User: Terpredoxin, from Pseudomonas, mixes many acidic side chains with nonpolar ones. How can a nanobody cover such a surface without stripping water from charges it cannot pair?

The target sequence is: MPRVVFIDEQSGEYAVDAQDGQSLMEVATQNGVPGIVAECGGSCVCATCRIEIEDAWVEIVGEANPDENDLLQSTGEPMTAGTRLSCQVFIDPSMDGLIVRVPLPA

The starting nanobody is: QVQLQESGGGLVQPGGSLRLSCAASGSDLSNSYVGWYRQVPGKERELVATITPDGRPRFADSARGRFTISRGNAKNTVYLQMNNLKPEDTAVYYCWSLDVEESRYITWGQGTQVTVSS

The predicted pose of the binder on its target:
Amino acid sequence: MPRVVFIDEQSGEYAVDAQDGQSLMEVATQNGVPGIVAECGGSCVCATCRIEIEDAWVEIVGEANPDENDLLQSTGEPMTAGTRLSCQVFIDPSMDGLIVRVPLPA
Amino acid sequence: QVQLQESGGGLVQPGGSLRLSCAASGSDLSNSYVGWYRQVPGKERELVATITPDGRPRFADSARGRFTISRGNAKNTVYLQMNNLKPEDTAVYYCWSLDVEESRYITWGQGTQVTVSS
Repeated sequence: MPRVVFIDEQSGEYAVDAQDGQSLMEVATQNGVPGIVAECGGSCVCATCRIEIEDAWVEIVGEANPDENDLLQSTGEPMTAGTRLSCQVFIDPSMDGLIVRVPLPA
Repeated sequence: QVQLQESGGGLVQPGGSLRLSCAASGSDLSNSYVGWYRQVPGKERELVATITPDGRPRFADSARGRFTISRGNAKNTVYLQMNNLKPEDTAVYYCWSLDVEESRYITWGQGTQVTVSS
């Protein structure tokens, strides 16, 4: 069972157990991680859905596909290689120990 | 109570090497996720490296190829070997651990200073 660590500069660190096939959004909301609110329900770009994958994990998680990348770019917010929509990142066993930063709401 | 003690920091010239140690008491690190963060005053902490309980390492881009992370389970210690150090590696390095069985909370060490300057 992969363990995921969410880091929020305001509310601290949350280590939660995930199941294969869950999205990061589902993992966070089911475990009460502050700063990730499923306002968009996984269907659109919102400030609470956006996350930053730590550099060490970007290779394993993979990059946003073109549709997700277009949505992220449309916000006008700065992006890194780790910028993803939490509803589009799905947990698998290779992600055990994954660290995710939750950015401040825009 | 789990306690983490970092050691091995110091002053080193560019291109030099340091080996940081994170020794634990109060729990067995062989069952923990362990990692290193670093922080420059006035900036956010930056992940450097992690290692899973079964020994799978991950590195930030800034560390990949220069740093390695390993376990000394017989000594209940995790090591960060830092080679080819650069001035931008100057920071306070913090060890952290997360036990697979006990808690969703991270334990942090007190930090050790690494200074890279000519």

Expert: It needs nonpolar contact and polar partners in the same fit. Every structure and binding outcome here is a computed prediction, with nothing measured. Numbering is sequential along each chain, and all swaps are in the binder. The starting nanobody, our first baseline, has no reliably modelled position on the target.

User: Say we engineer S103Q into the binder. Gain, loss, or no real change in binding?

Expert: A predicted loss. Glutamine gives this CDR3 position a longer polar side chain, but neither version docks convincingly, so contacts cannot explain the drop. The baseline stays.

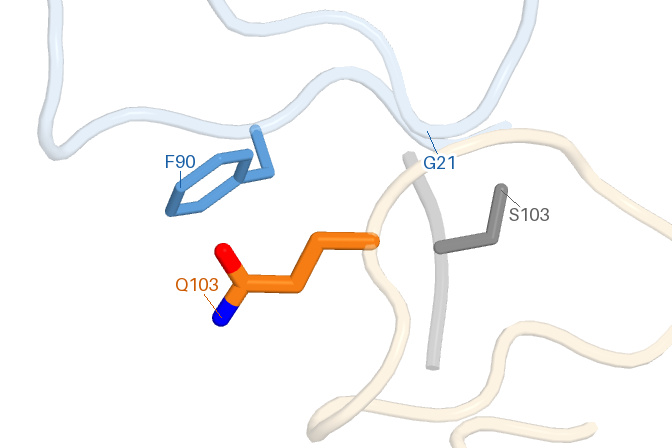
S103Q near target G21 and F90, with the old binder overlaid on the new pose; the old side chain is gray, the new one orange and target residues blue. In every panel, a dashed line is a polar contact in that particular model; the text goes by what most predictions agree on, which may be fewer bonds.

User: Would R58I+Y105R make the binder better?

Expert: Probably, yes, and this mutant becomes the baseline. A credible pose appears, with I58 in CDR2 lying against target A56, W57 and I60. That nonpolar helical patch plausibly suits isoleucine better than charged arginine. R105 in CDR3 makes no lasting contact, but the swaps come together, so neither earns sole credit.

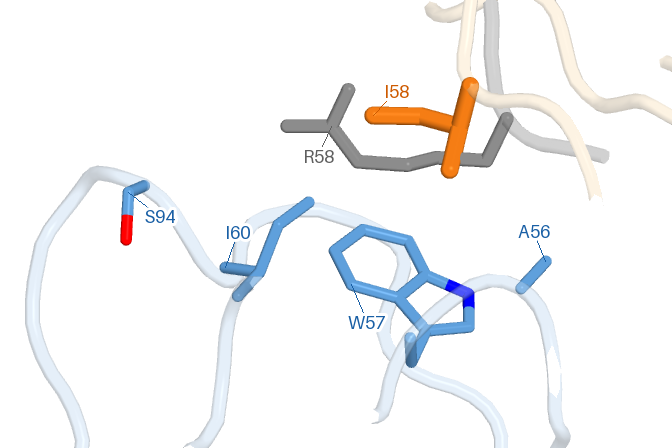
R58I with target A56, W57, I60 and S94.

User: Does Y33L+I58L improve binding to the target?

Expert: No, predicted binding is much worse. In the baseline, Y33 in CDR1 rests against target R3, D96 and G97 and hydrogen-bonds to D96. Leucine has neither its ring nor its hydroxyl, while L58 changes the branching against the helix. No dependable pose remains, and either swap could be responsible.

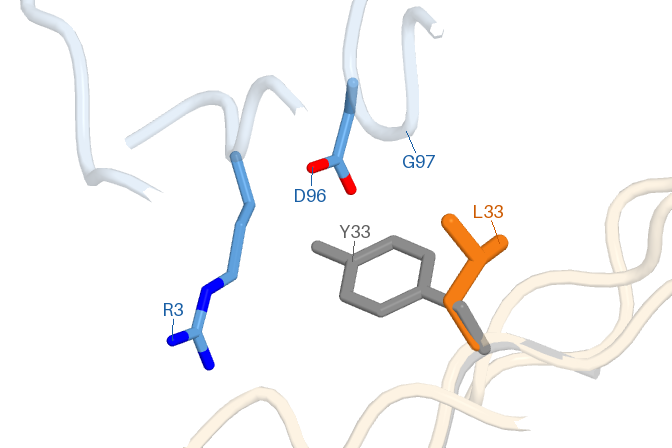
Y33L overlaid on the earlier pose, with target R3, D96 and G97.

User: Would you expect Y33L+R56M to help this binder engage the target?

Expert: No, it should hinder engagement severely, and the pose becomes uncertain. Besides the tyrosine, this removes R56 in CDR2, which touches target S94 and hydrogen-bonds to its backbone. Methionine is long and flexible too, but cannot donate that bond.

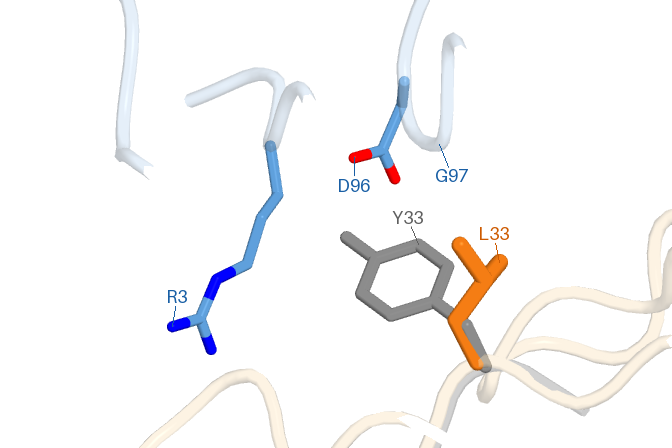
Y33L overlaid on the earlier pose, beside target R3, D96 and G97.

User: If Y33W+E101Q were made, would binding suffer?

Expert: Yes, predicted binding suffers badly, with no settled pose. Tryptophan is aromatic but bulkier, and its donor may be misplaced for target D96. E101 in CDR3 only grazes target R3, though neutralizing it could also cost some attraction.

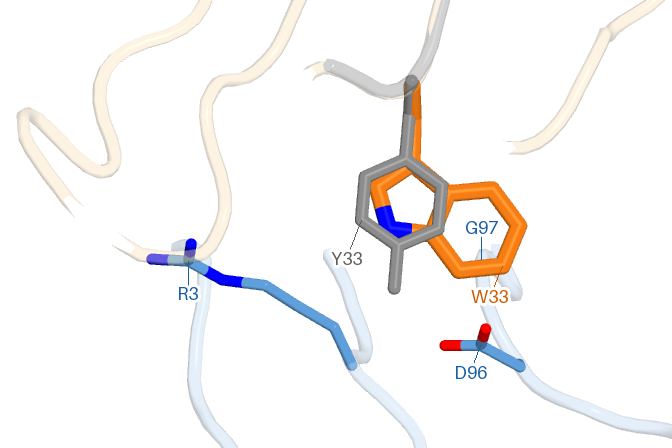
Y33W overlaid on the earlier pose, with target R3, D96 and G97.

User: Say we introduce I58M+D99S. Gain, loss, or no real change?

Expert: A predicted loss, and docking becomes unreliable. Methionine is more flexible than isoleucine and may fit target A56, W57 and I60 less snugly. D99 in CDR3 bonds to target R3 through its backbone, which serine retains, but the negative charge near that arginine goes.

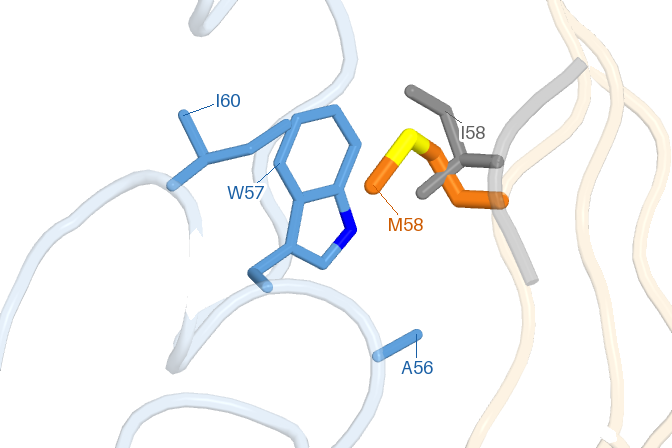
I58M with target A56, W57 and I60.

User: Would R56H+D99R make the binder better?

Expert: Probably not; it looks far worse and has no trustworthy pose. Histidine may be too short to reach the target's S94 backbone, and arginine at binder position 99 brings a positive charge toward target R3, which could repel it.

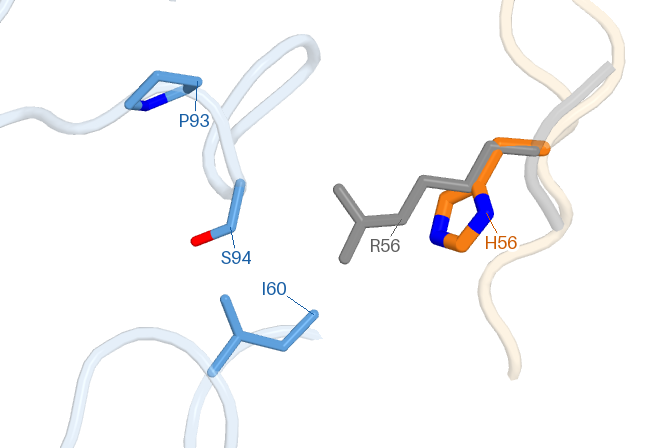
R56H with target I60, P93 and S94.

User: Does Y33T+I106N improve binding?

Expert: No, modelled binding falls sharply and the binder loses its defined placement. Threonine has a hydroxyl but lacks tyrosine's reach toward target D96. I106 in CDR3 lies against target E13, and asparagine makes that position polar. Their effects cannot be separated here.

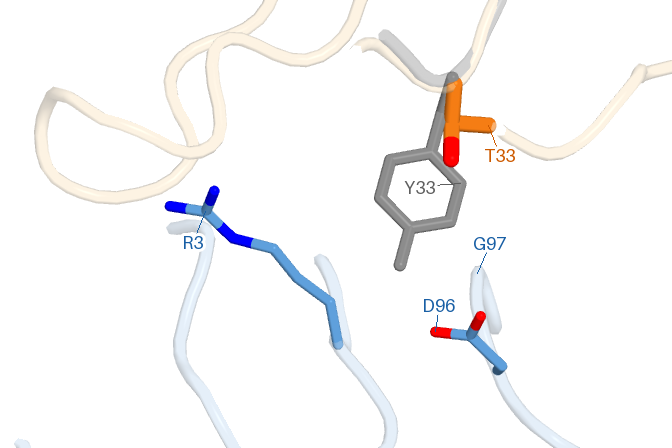
Y33T overlaid on the earlier pose, with target R3, D96 and G97.

User: Would you expect I106H to help the binder engage?

Expert: No, it should hinder engagement greatly. This swap alone leaves no convincing pose. Although isoleucine's neighbor, target E13, is acidic, its side chain has a hydrocarbon stem, and a flat, polar imidazole may fit there poorly.

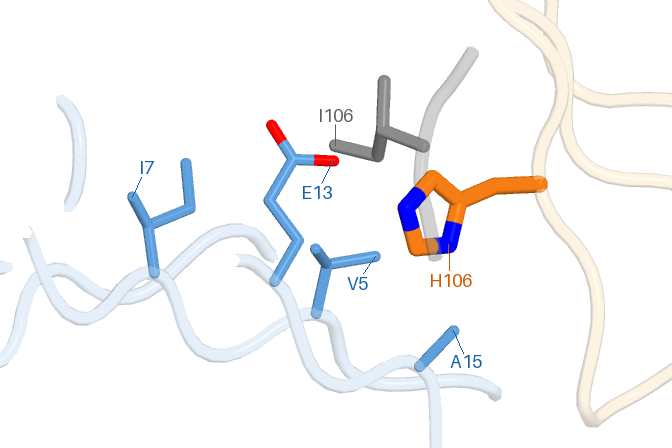
I106H with target V5, I7, E13 and A15.

User: If I106L were made, would binding suffer?

Expert: No, predicted binding actually improves, making this the baseline. Leucine keeps the contact with target E13 and adds V5. Branching farther from the backbone apparently lets it reach more nonpolar surface. Elsewhere, binder R105 gains a hydrogen bond to the target's S11 backbone, while binder R56 stops resting against S94 but keeps its hydrogen bond.

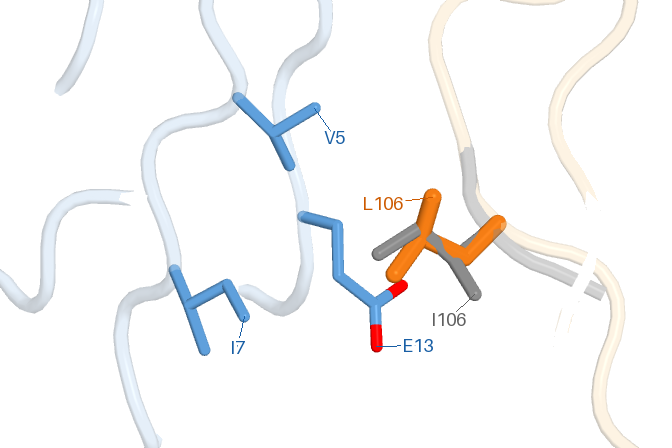
I106L with target V5, I7 and E13.

User: Say we make F59I+R105M. Gain, loss, or no real change?

Expert: A large predicted loss, with no reliable pose. In this baseline, R105 both bonds to the target's S11 backbone and forms a salt bridge with E13; methionine can do neither. F59 in CDR2 only brushes target A56, but its ring could support the binder's own structure, so blame remains uncertain.

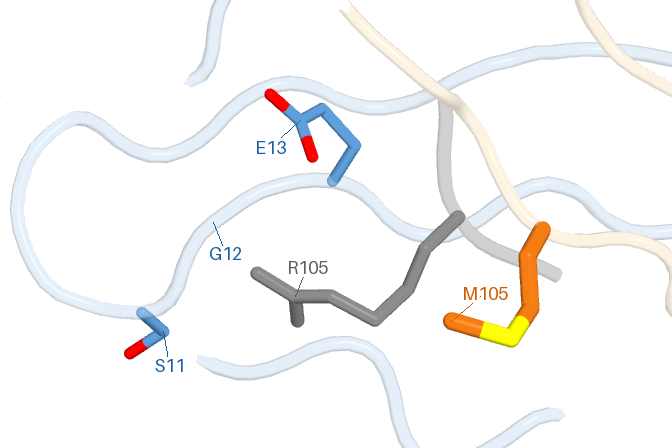
R105M overlaid on the earlier pose, with target S11, G12 and E13.

User: Would W96F+R104H make the binder better?

Expert: Probably not; it looks much worse, and the pose is no longer clear. Both positions are in CDR3. Binder W96 sits against target I99, while R104 leans on target Y14 and pairs backbone to backbone with A15. Both replacements are smaller and may leave gaps.

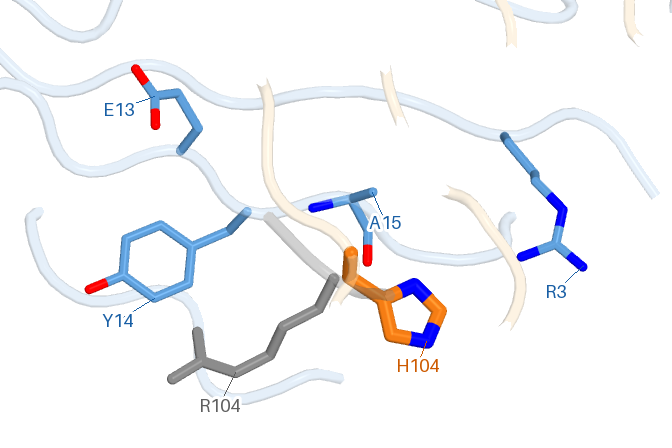
R104H with target R3, E13, Y14 and A15.

User: Does L98F+D99L improve binding?

Expert: No, predicted binding gets worse, although a pose survives. In CDR3, F98 retains leucine's contact with target A15 and adds R3. However, L99 has no consistent contact, so the backbone bond from D99 to R3 is gone. Extra packing may not repay that lost polar interaction.

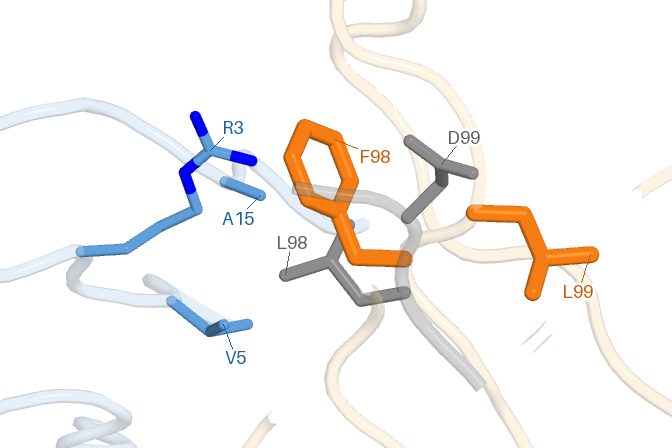
L98F+D99L with target R3, V5 and A15.

User: Would you expect Y33F+R105K to help the binder engage?

Expert: No, it should hinder engagement severely; no firm pose emerges. Phenylalanine keeps the ring but lacks the hydroxyl to bond with target D96. Lysine keeps the charge but may not serve target S11 and E13 together as arginine does. Even conservative swaps can remove specific hydrogen-bonding geometry.

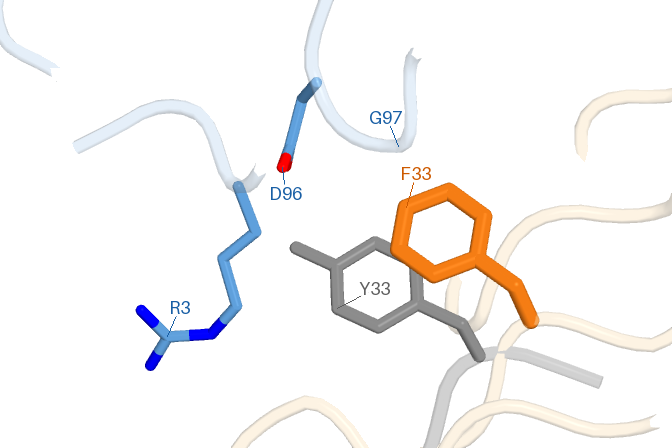
Y33F with target R3, D96 and G97.

User: If R56H alone were made, would binding suffer?

Expert: Yes, it is predicted to suffer. The binder still docks, but histidine loses the bond to the target's S94 backbone and finds no stable replacement. Binder I58 also slips away from target I60. Arginine's reach seems to help hold CDR2 in place.

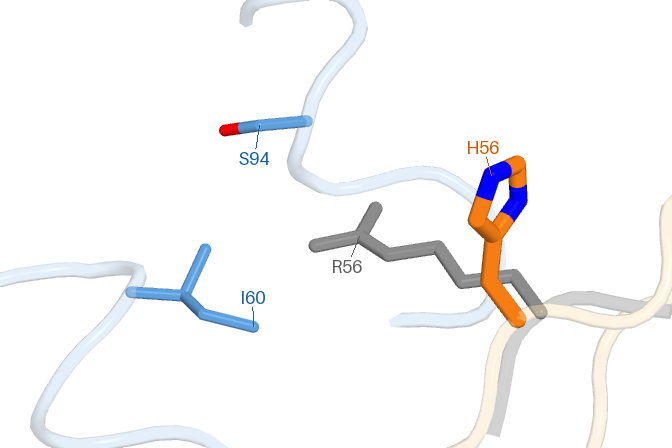
R56H with target I60 and S94.

User: Say we make W96F by itself. Gain, loss, or no real change?

Expert: A large predicted loss, leaving no credible pose. The larger indole may be needed to cover target I99 or to brace CDR3. This swap could account for the earlier W96F+R104H result, so the effect of R104H stays unknown.

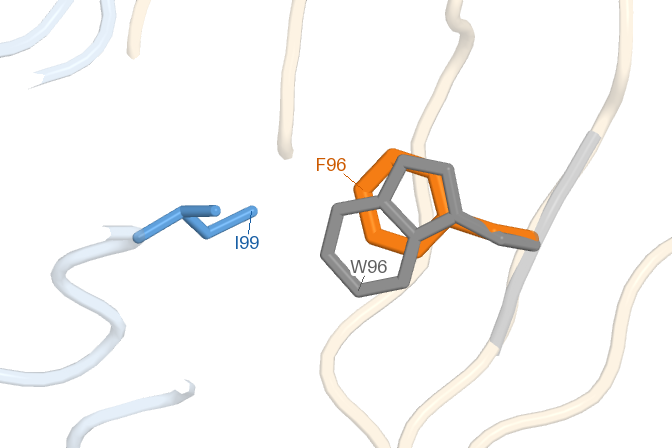
W96F overlaid on the earlier pose, with target I99.

User: Would V100N+S103Q make the binder better?

Expert: Probably, yes, and both CDR3 swaps join the baseline. Q103 keeps serine's backbone bond to target R3, while N100 loses valine's and only skims R3. The gains lie elsewhere: binder D99 forms a salt bridge with R3, framework R64 forms one with target E59, and R56 rests against S94 again. The binder may settle slightly differently. S103Q alone ranks worse in the starting nanobody, but that background differs, so neither swap can take the credit.

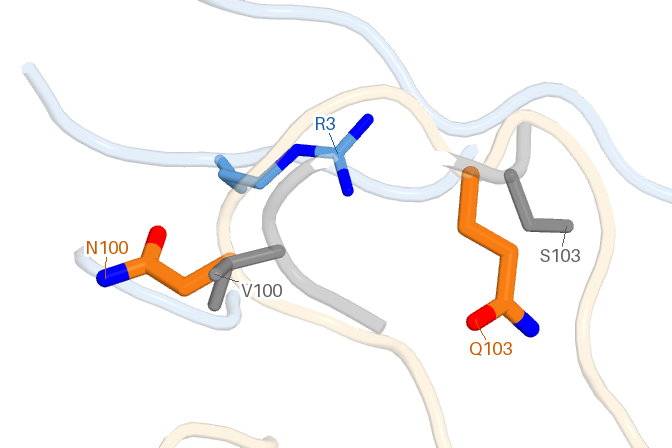
V100N+S103Q with target R3.

User: Which design is best overall?

Expert: The one carrying R58I+V100N+S103Q+Y105R+I106L. Its predicted binding is far better than the start's, though confidence in the interface is only moderate.

Its sequence is: QVQLQESGGGLVQPGGSLRLSCAASGSDLSNSYVGWYRQVPGKERELVATITPDGRPIFADSARGRFTISRGNAKNTVYLQMNNLKPEDTAVYYCWSLDNEEQRRLTWGQGTQVTVSS

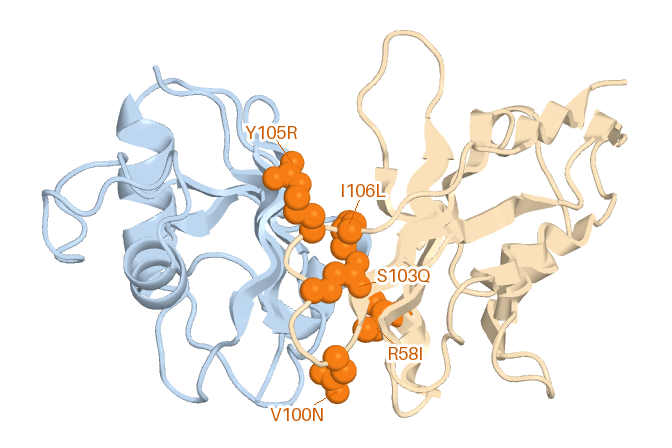
The whole final complex, with the target pale blue, the binder pale orange and side chains that differ from the start as orange spheres.

User: What does this target want from a binder?

Expert: The predictions favor well-shaped nonpolar contacts bordered by polar groups with enough reach. Single swaps give the clearest evidence: tryptophan at binder position 96 against target I99, leucine at 106 against V5 and E13, and arginine at 56 for the S94 backbone.

Paired swaps suggest, less firmly, isoleucine at binder position 58 for the helical patch, tyrosine at 33 for target D96, aspartate at 99 for R3, and arginine at 105 for the S11 backbone. Binder R104 and L106 also use their backbones to bond with target A15 and E13.

The framework contributes in the model too, though no swap tests it. Binder Y37 and W108 hydrogen-bond to target E54 and E13, L47 covers E54, A56 and I99, and E44 and R64 pair with R101 and E59. Binder E44 and D61 lie near like charges, target E9 and D55, which may be a cost.

The predictions argue against a smaller ring at binder position 96 and histidine at 56 or 106. More tentatively, they discourage replacing Y33 or R105, or giving up the acid that faces target R3.